# Fitting a nanobody to an Imm33-like domain

How does a binder grip a surface where oily aromatic rings lie among acidic side chains? Rings favor being buried, while charges and exposed backbone need polar partners if they are to give up water. That is the problem at this site on an Imm33-like domain-containing protein from Gammaproteobacteria. All the structures and binding outcomes here come from computation, and none has been measured.

Target sequence: MTKEQILLCEKYSTEYYGIDFDQKVGIALQTLESEPLHALRHVDEKGTSGWFIWGGEFKDDSEFFQSLCGVHLHKYCPHILKYLALKPGYRIMIDRKGFEDIWFDNELIS

Starting nanobody: QVQLVESGGGLVQAEGSLRLSCLVSGDIPSIILAGWYRQAPGKQREFVARISLFGGTKYADSVRGRFTISKDNSKKTLYLQMGSLQPEDTAVYYCRLLSGGSYWGQGTQVTVSS

A model of the two together, with the target as the first chain:
Amino acid sequence: MTKEQILLCEKYSTEYYGIDFDQKVGIALQTLESEPLHALRHVDEKGTSGWFIWGGEFKDDSEFFQSLCGVHLHKYCPHILKYLALKPGYRIMIDRKGFEDIWFDNELIS
Amino acid sequence: QVQLVESGGGLVQAEGSLRLSCLVSGDIPSIILAGWYRQAPGKQREFVARISLFGGTKYADSVRGRFTISKDNSKKTLYLQMGSLQPEDTAVYYCRLLSGGSYWGQGTQVTVSS
Repeated sequence: MTKEQILLCEKYSTEYYGIDFDQKVGIALQTLESEPLHALRHVDEKGTSGWFIWGGEFKDDSEFFQSLCGVHLHKYCPHILKYLALKPGYRIMIDRKGFEDIWFDNELIS
Repeated sequence: QVQLVESGGGLVQAEGSLRLSCLVSGDIPSIILAGWYRQAPGKQREFVARISLFGGTKYADSVRGRFTISKDNSKKTLYLQMGSLQPEDTAVYYCRLLSGGSYWGQGTQVTVSS
């Protein structure tokens, strides 16, 4: 959708796989001040994008992730937006100082 | 470390029922999805059912309507209720968790006699 998303998909030689306005992400809102920011995309449910987003450590807490419509994501985690057109299977680790690690994990789509 | 221990397998007659349990122990991170897979002798492991963090479920076509996946977060346990069992359901059944990484149990044998 955005120019940044298109350029990122070209960088990693993968197709553009956007999310719709009404699709949901799982997001640990209380963690977004912690770095690095993490995301992964699983192919799972109708009505969801498959994206899960958190900052810092992944915690043992059944309420760790909240459901958020993708249209609202820019208010909570704008730095992640350019990555969200990566197809299911991708994992992301970034910080605000330019660190970026992006890789494909077959375990997410099998 | 996270450990997964399946139980509830065994020998059952066709049309019978079994309930598999997967107890999750250790340092348990948040679970994005949990699922069941199975492997019959000489075949590749195949997907059976999964449940996502938000409660959505998916089933392999071969088990839809006969199997029900569920979880009990307080007991840290994933379940597979298997009904109307057929000899083709004979396999080792494995539970799987996706969190930050992927974790697999050791498997439990289910044998359905005709």

Numbering runs sequentially along each chain, not by an antibody scheme. The 114-residue starting nanobody, which the prediction cannot place reliably on the target, is the first running best.

## 1. L53R

Binder L53, in CDR2, has no dependable contacts yet. Is L53R positive, negative or null for predicted affinity?

Null, most likely. R53 lies against target F52 and F65 and hydrogen-bonds to the backbone of S62, but these contacts bring no clear gain. Leucine stays.

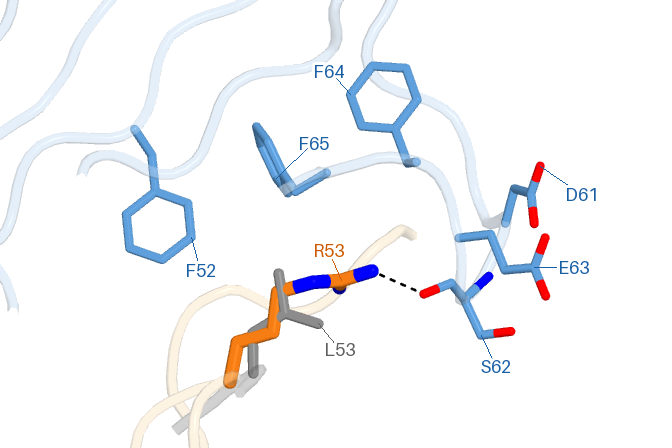
L53R near target F52, S62 and F65, with the old side chain gray, the new one orange and target residues blue. Each close-up shows one of several predicted models, with close polar atoms joined by dashes; the text goes by what most predictions agree on, which may be fewer bonds.

## 2. F54R + R96Y

Neither F54 in CDR2 nor R96 in CDR3 has a known partner in the unsettled starting pose. Does predicted binding rise after F54R + R96Y?

No, it falls. The pose remains uncertain, so contacts offer no explanation, and neither edit can be blamed alone. Both are dropped.

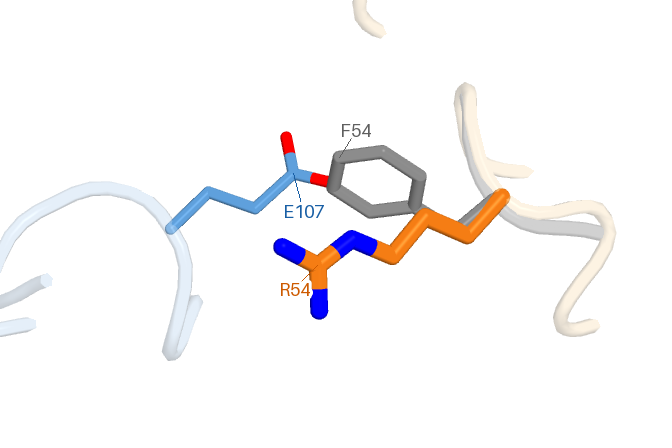
F54R with target E107, the old binder laid onto the new pose.

## 3. L53Y

Binder L53 still lacks defined contacts. Where does L53Y stand relative to the running best?

Ahead of it, by prediction. Y53 packs against target F52 and F65 and hydrogen-bonds to the backbone of S62, F64 and F65. Tyrosine probably suits this spot by offering both a ring for the phenylalanines and a hydroxyl for the loop backbone. This candidate becomes the running best.

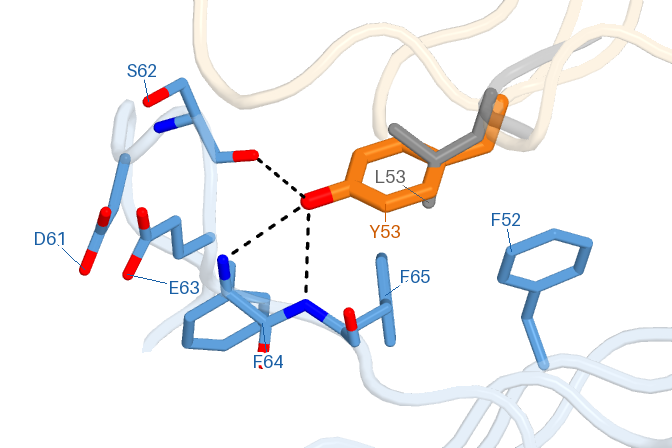
L53Y beside target F52, S62, F64 and F65.

## 4. I32T

In CDR1, I32 nestles among target L40, F52, F58 and F65. What is the expected outcome of I32T?

Probably much weaker binding, and the pose becomes unreliable. Threonine is branched like isoleucine but smaller and polar, likely a poor match for such oily surroundings. Isoleucine stays.

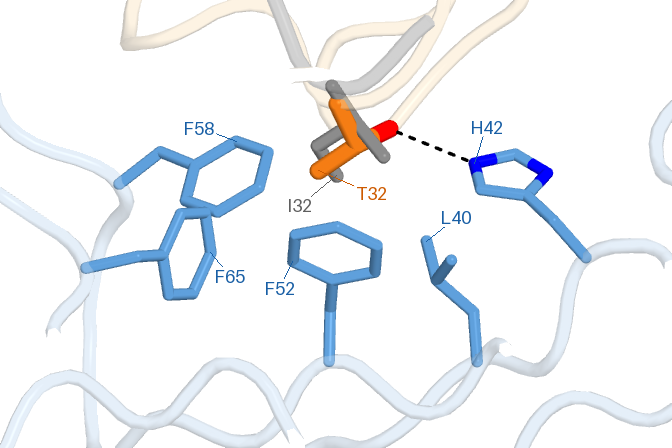
I32T among target L40, F52, F58 and F65.

## 5. I28V

CDR1's I28 only grazes target D60. Does I28V leave predicted binding intact?

Yes, essentially untouched. V28 grazes D60 too, so the missing carbon apparently does little at the interface. The running best keeps I28.

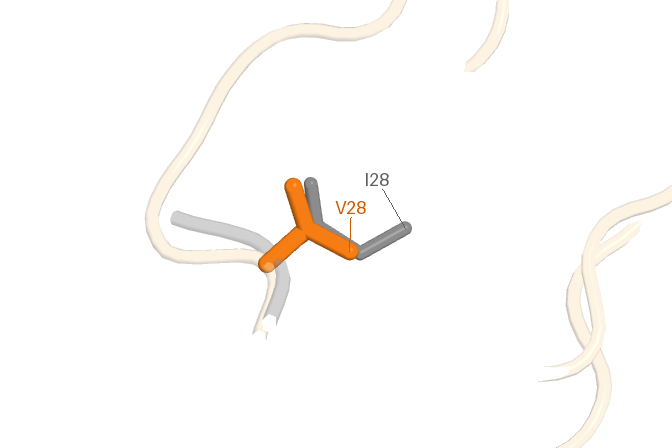
I28V, with no target residue close enough to be drawn.

## 6. L98S

In CDR3, L98 rests against target L108. If the running best acquires L98S, which way does binding move?

Sharply downward, the prediction says, and no trustworthy pose remains. Small, polar serine presumably cannot replace the hydrophobic contact between the leucines. L98 is retained.

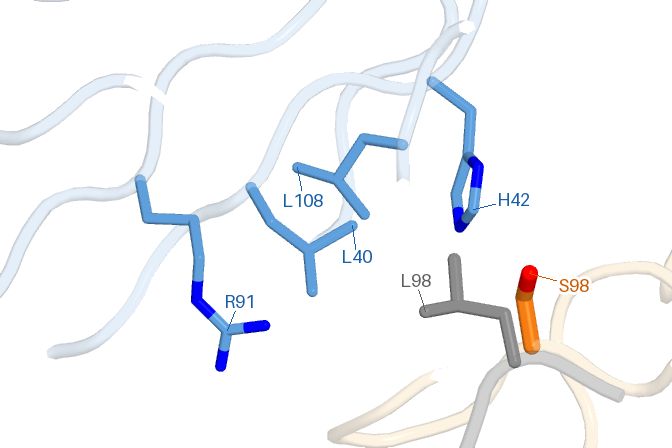
L98S near target L40, H42, R91 and L108.

## 7. Y53V

Binder Y53 touches target F52 and F65 and bonds to the backbone of S62, F64 and F65. Is Y53V positive, negative or null for predicted affinity?

Strongly negative, with the pose now in doubt. Valine is hydrophobic, but it probably falls short of the rings, and its side chain cannot hydrogen-bond. Tyrosine stays.

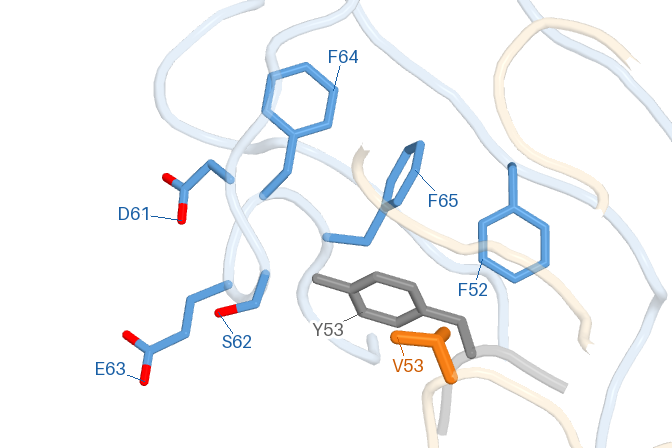
Y53V beside target F52, S62, F64 and F65.

## 8. S30R

CDR1's S30 contacts target F58, pairs backbone to backbone with K59, and also hydrogen-bonds to the main chain of K59 and D61. Does predicted binding rise after S30R?

No, it falls steeply, and the binder loses its defined placement. Arginine might seem suited to an acidic loop, but it is probably too long for a position so close to the backbone. The edit is discarded.

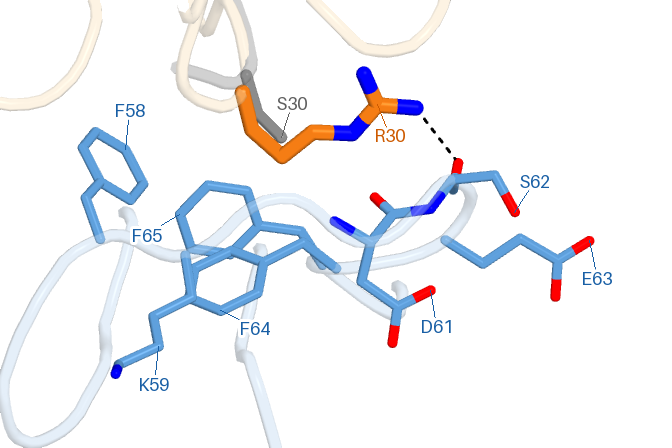
S30R near target F58, K59, D61 and F65.

## 9. P29G + G100L

P29 in CDR1 leans on target F58, while G100 in CDR3 hydrogen-bonds through its backbone to target R91. Where does P29G + G100L stand against the running best?

Ahead, in the prediction. L100 keeps the R91 bond and adds packing against target W54 and F58. G29 only brushes F58, K59 and D60, and binder D27 now sits near the like-charged D60. The added hydrophobic contact is a plausible cause, though glycine's flexibility could also matter, and the two edits are not separated. Both carry forward.

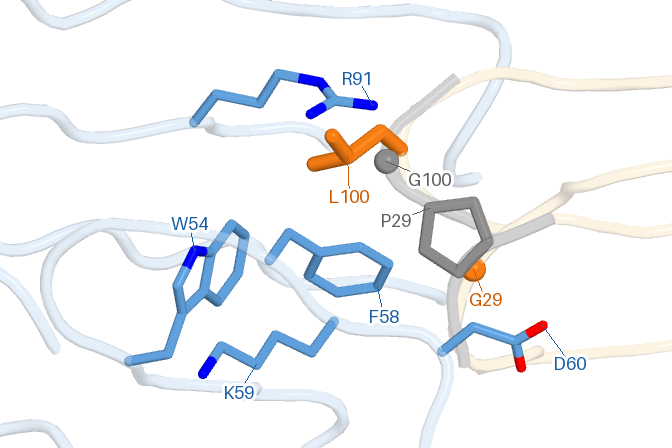
G100L and P29G with target W54, F58, K59, D60 and R91.

## 10. Y53I + S99L

Binder Y53 holds target F52, F65 and the neighboring loop backbone, while S99 in CDR3 lightly touches target L40, F58 and R91. What is the expected outcome of Y53I + S99L?

Probably greatly diminished binding, without a dependable pose. Given the valine result, losing tyrosine could be enough to explain this, and the effect of S99L alone is unknown. Neither edit is kept.

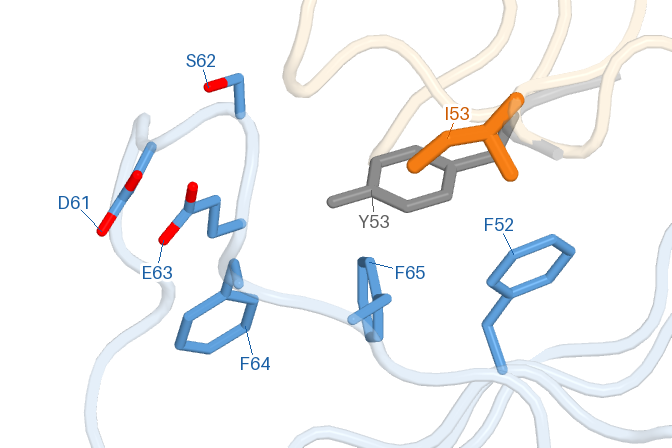
Y53I beside target F52, S62, F64 and F65.

## 11. F54Y

Binder F54 fits against target G26, F52, F65, Q66 and S67. Does F54Y leave predicted binding intact?

No, it impairs it severely. Y54 hydrogen-bonds to the G26 backbone and packs against T48 and F52, but loses F65, Q66 and S67. Binder L33 also parts from target H42. Making room for the hydroxyl seems to displace the ring, costing more than the new bond repays. F54 stays.

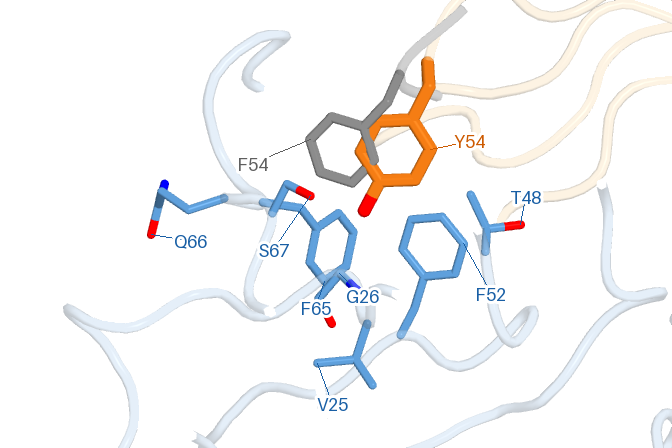
F54Y among target G26, T48, F52, F65, Q66 and S67.

## 12. G29L

Binder G29 skims target F58, K59 and D60. Which way would G29L move binding?

Downward, most likely. L29 only skims D60, and predicted binding drops even though binder D27 is no longer close to that like charge. Leucine finds no packing partner and may disturb the loop's shape. Glycine is kept.

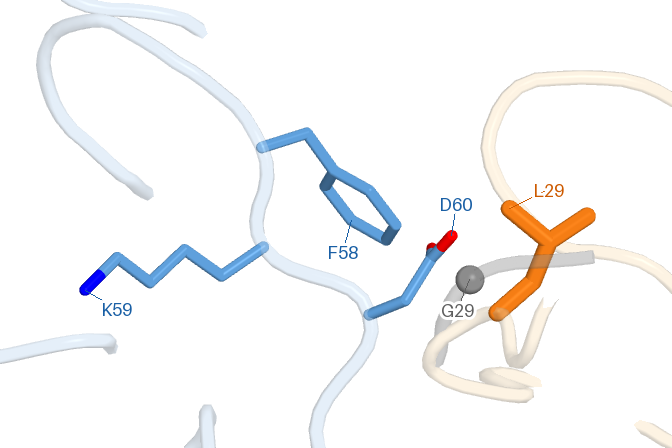
G29L near target F58, K59 and D60.

## 13. R96H

Binder R96 forms a salt bridge with target E107 and hydrogen-bonds to its backbone. Is R96H positive, negative or null for predicted affinity?

Null, most likely. H96 makes only slight contact with E107. Elsewhere, binder Y53 gains a bond to the target's D61 backbone, and binder R50 leaves target V43. These shifts may offset the loss, or the exposed salt bridge may be worth little. Arginine remains.

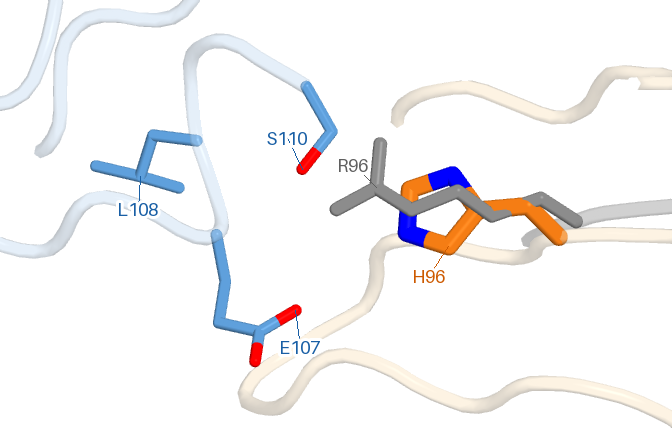
R96H near target E107, L108 and S110.

## 14. S30T

Binder S30 touches target F58 and bonds to the backbone of K59 and D61. Does predicted binding rise after S30T?

Yes, it rises. T30 keeps hydrogen bonds to both backbones, although the backbone-to-backbone pairing with K59 goes, and it now packs against F65 as well as F58. Threonine's methyl probably adds hydrophobic contact without arginine's bulk. This candidate is the new running best.

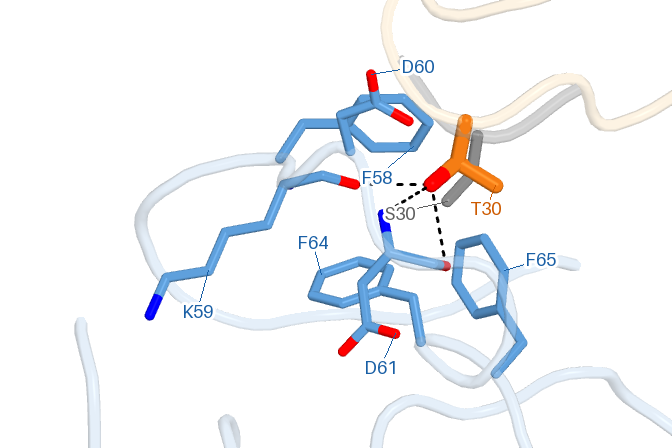
S30T near target F58, K59, D61 and F65.

## 15. R96K

Binder R96 engages both the charge and the backbone of target E107. Where does R96K stand relative to the running best?

It is predicted to be ahead. K96 preserves both interactions, packs against E107 and adds a hydrogen bond to target S110, while binder S102 loses its bond to E107. Since histidine matches arginine, the gain probably reflects lysine's fit more than charge alone. K96 carries forward.

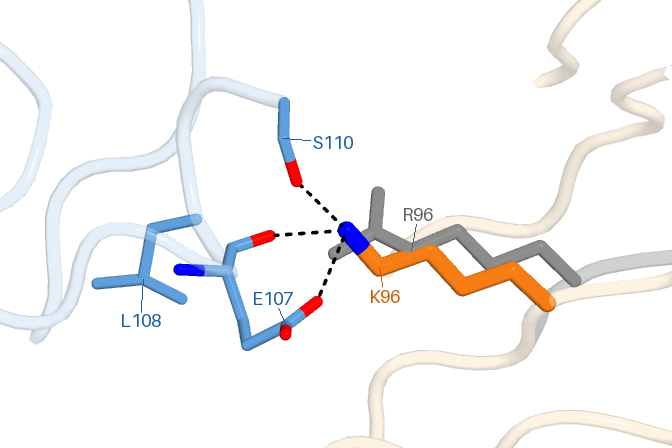
R96K near target E107, L108 and S110.

## 16. S102A

In CDR3, S102 lies against target E107. What is the expected outcome of S102A?

Probably unchanged binding. A102 makes the same contact, and the serine hydroxyl, no longer bonded to E107, appears dispensable. The running best keeps S102.

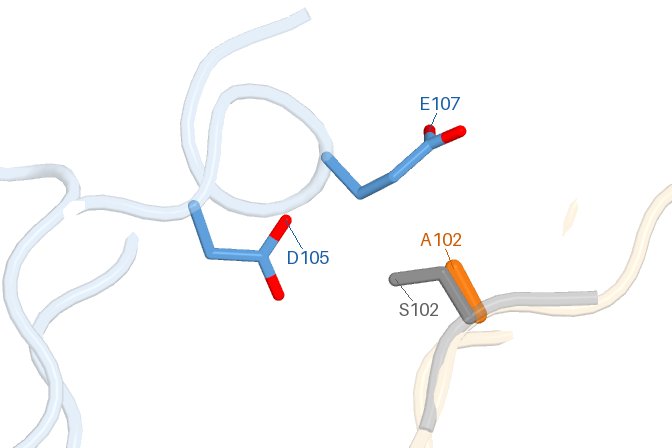
S102A beside target D105 and E107.

## What does this target want from a binder?

The best design overall is candidate 15, carrying P29G + S30T + L53Y + R96K + G100L. Its predicted binding is far better than the starting nanobody's, and its interface is modelled with confidence.

Final nanobody: QVQLVESGGGLVQAEGSLRLSCLVSGDIGTIILAGWYRQAPGKQREFVARISYFGGTKYADSVRGRFTISKDNSKKTLYLQMGSLQPEDTAVYYCKLLSLGSYWGQGTQVTVSS

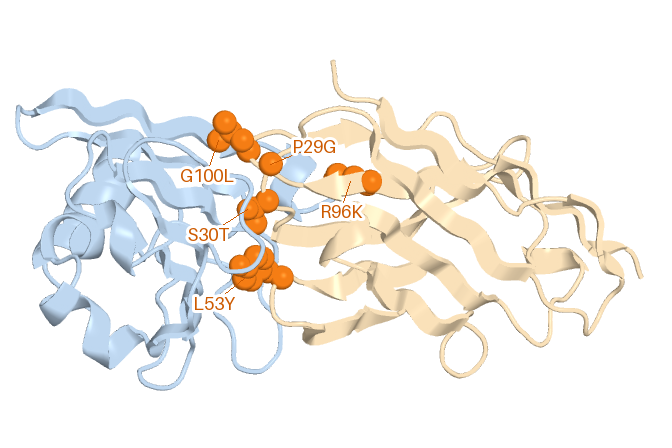
The whole final complex, target pale blue and binder pale orange, with side chains that differ from the start as orange spheres.

Above all, the predictions favor close coverage of the target's aromatic patch at F52, F58 and F65. That means hydrophobic isoleucine at binder position 32, phenylalanine at 54, and tyrosine at 53, where ring packing combines with bonds to the target's backbone. Position 30 does best with threonine, small enough to fit and able to hydrogen-bond.

In CDR3, they favor leucine at 98 against target H42 and L108, and lysine at 96 facing target E107 and S110. Leucine at 100, covering target W54 and F58, is favored together with glycine at 29. Binder positions 28 and 102 tolerate the small trims tried. The model also shows salt bridges from binder R50 to target E45 and from binder K76 to target D60, though no edit tests them.

The predictions argue against small polar residues at binder positions 32 and 98, aliphatic residues at 53, an added hydroxyl at 54, arginine at 30 and leucine at 29. They favor a new hydrogen bond or charge only where it leaves the hydrophobic packing in place.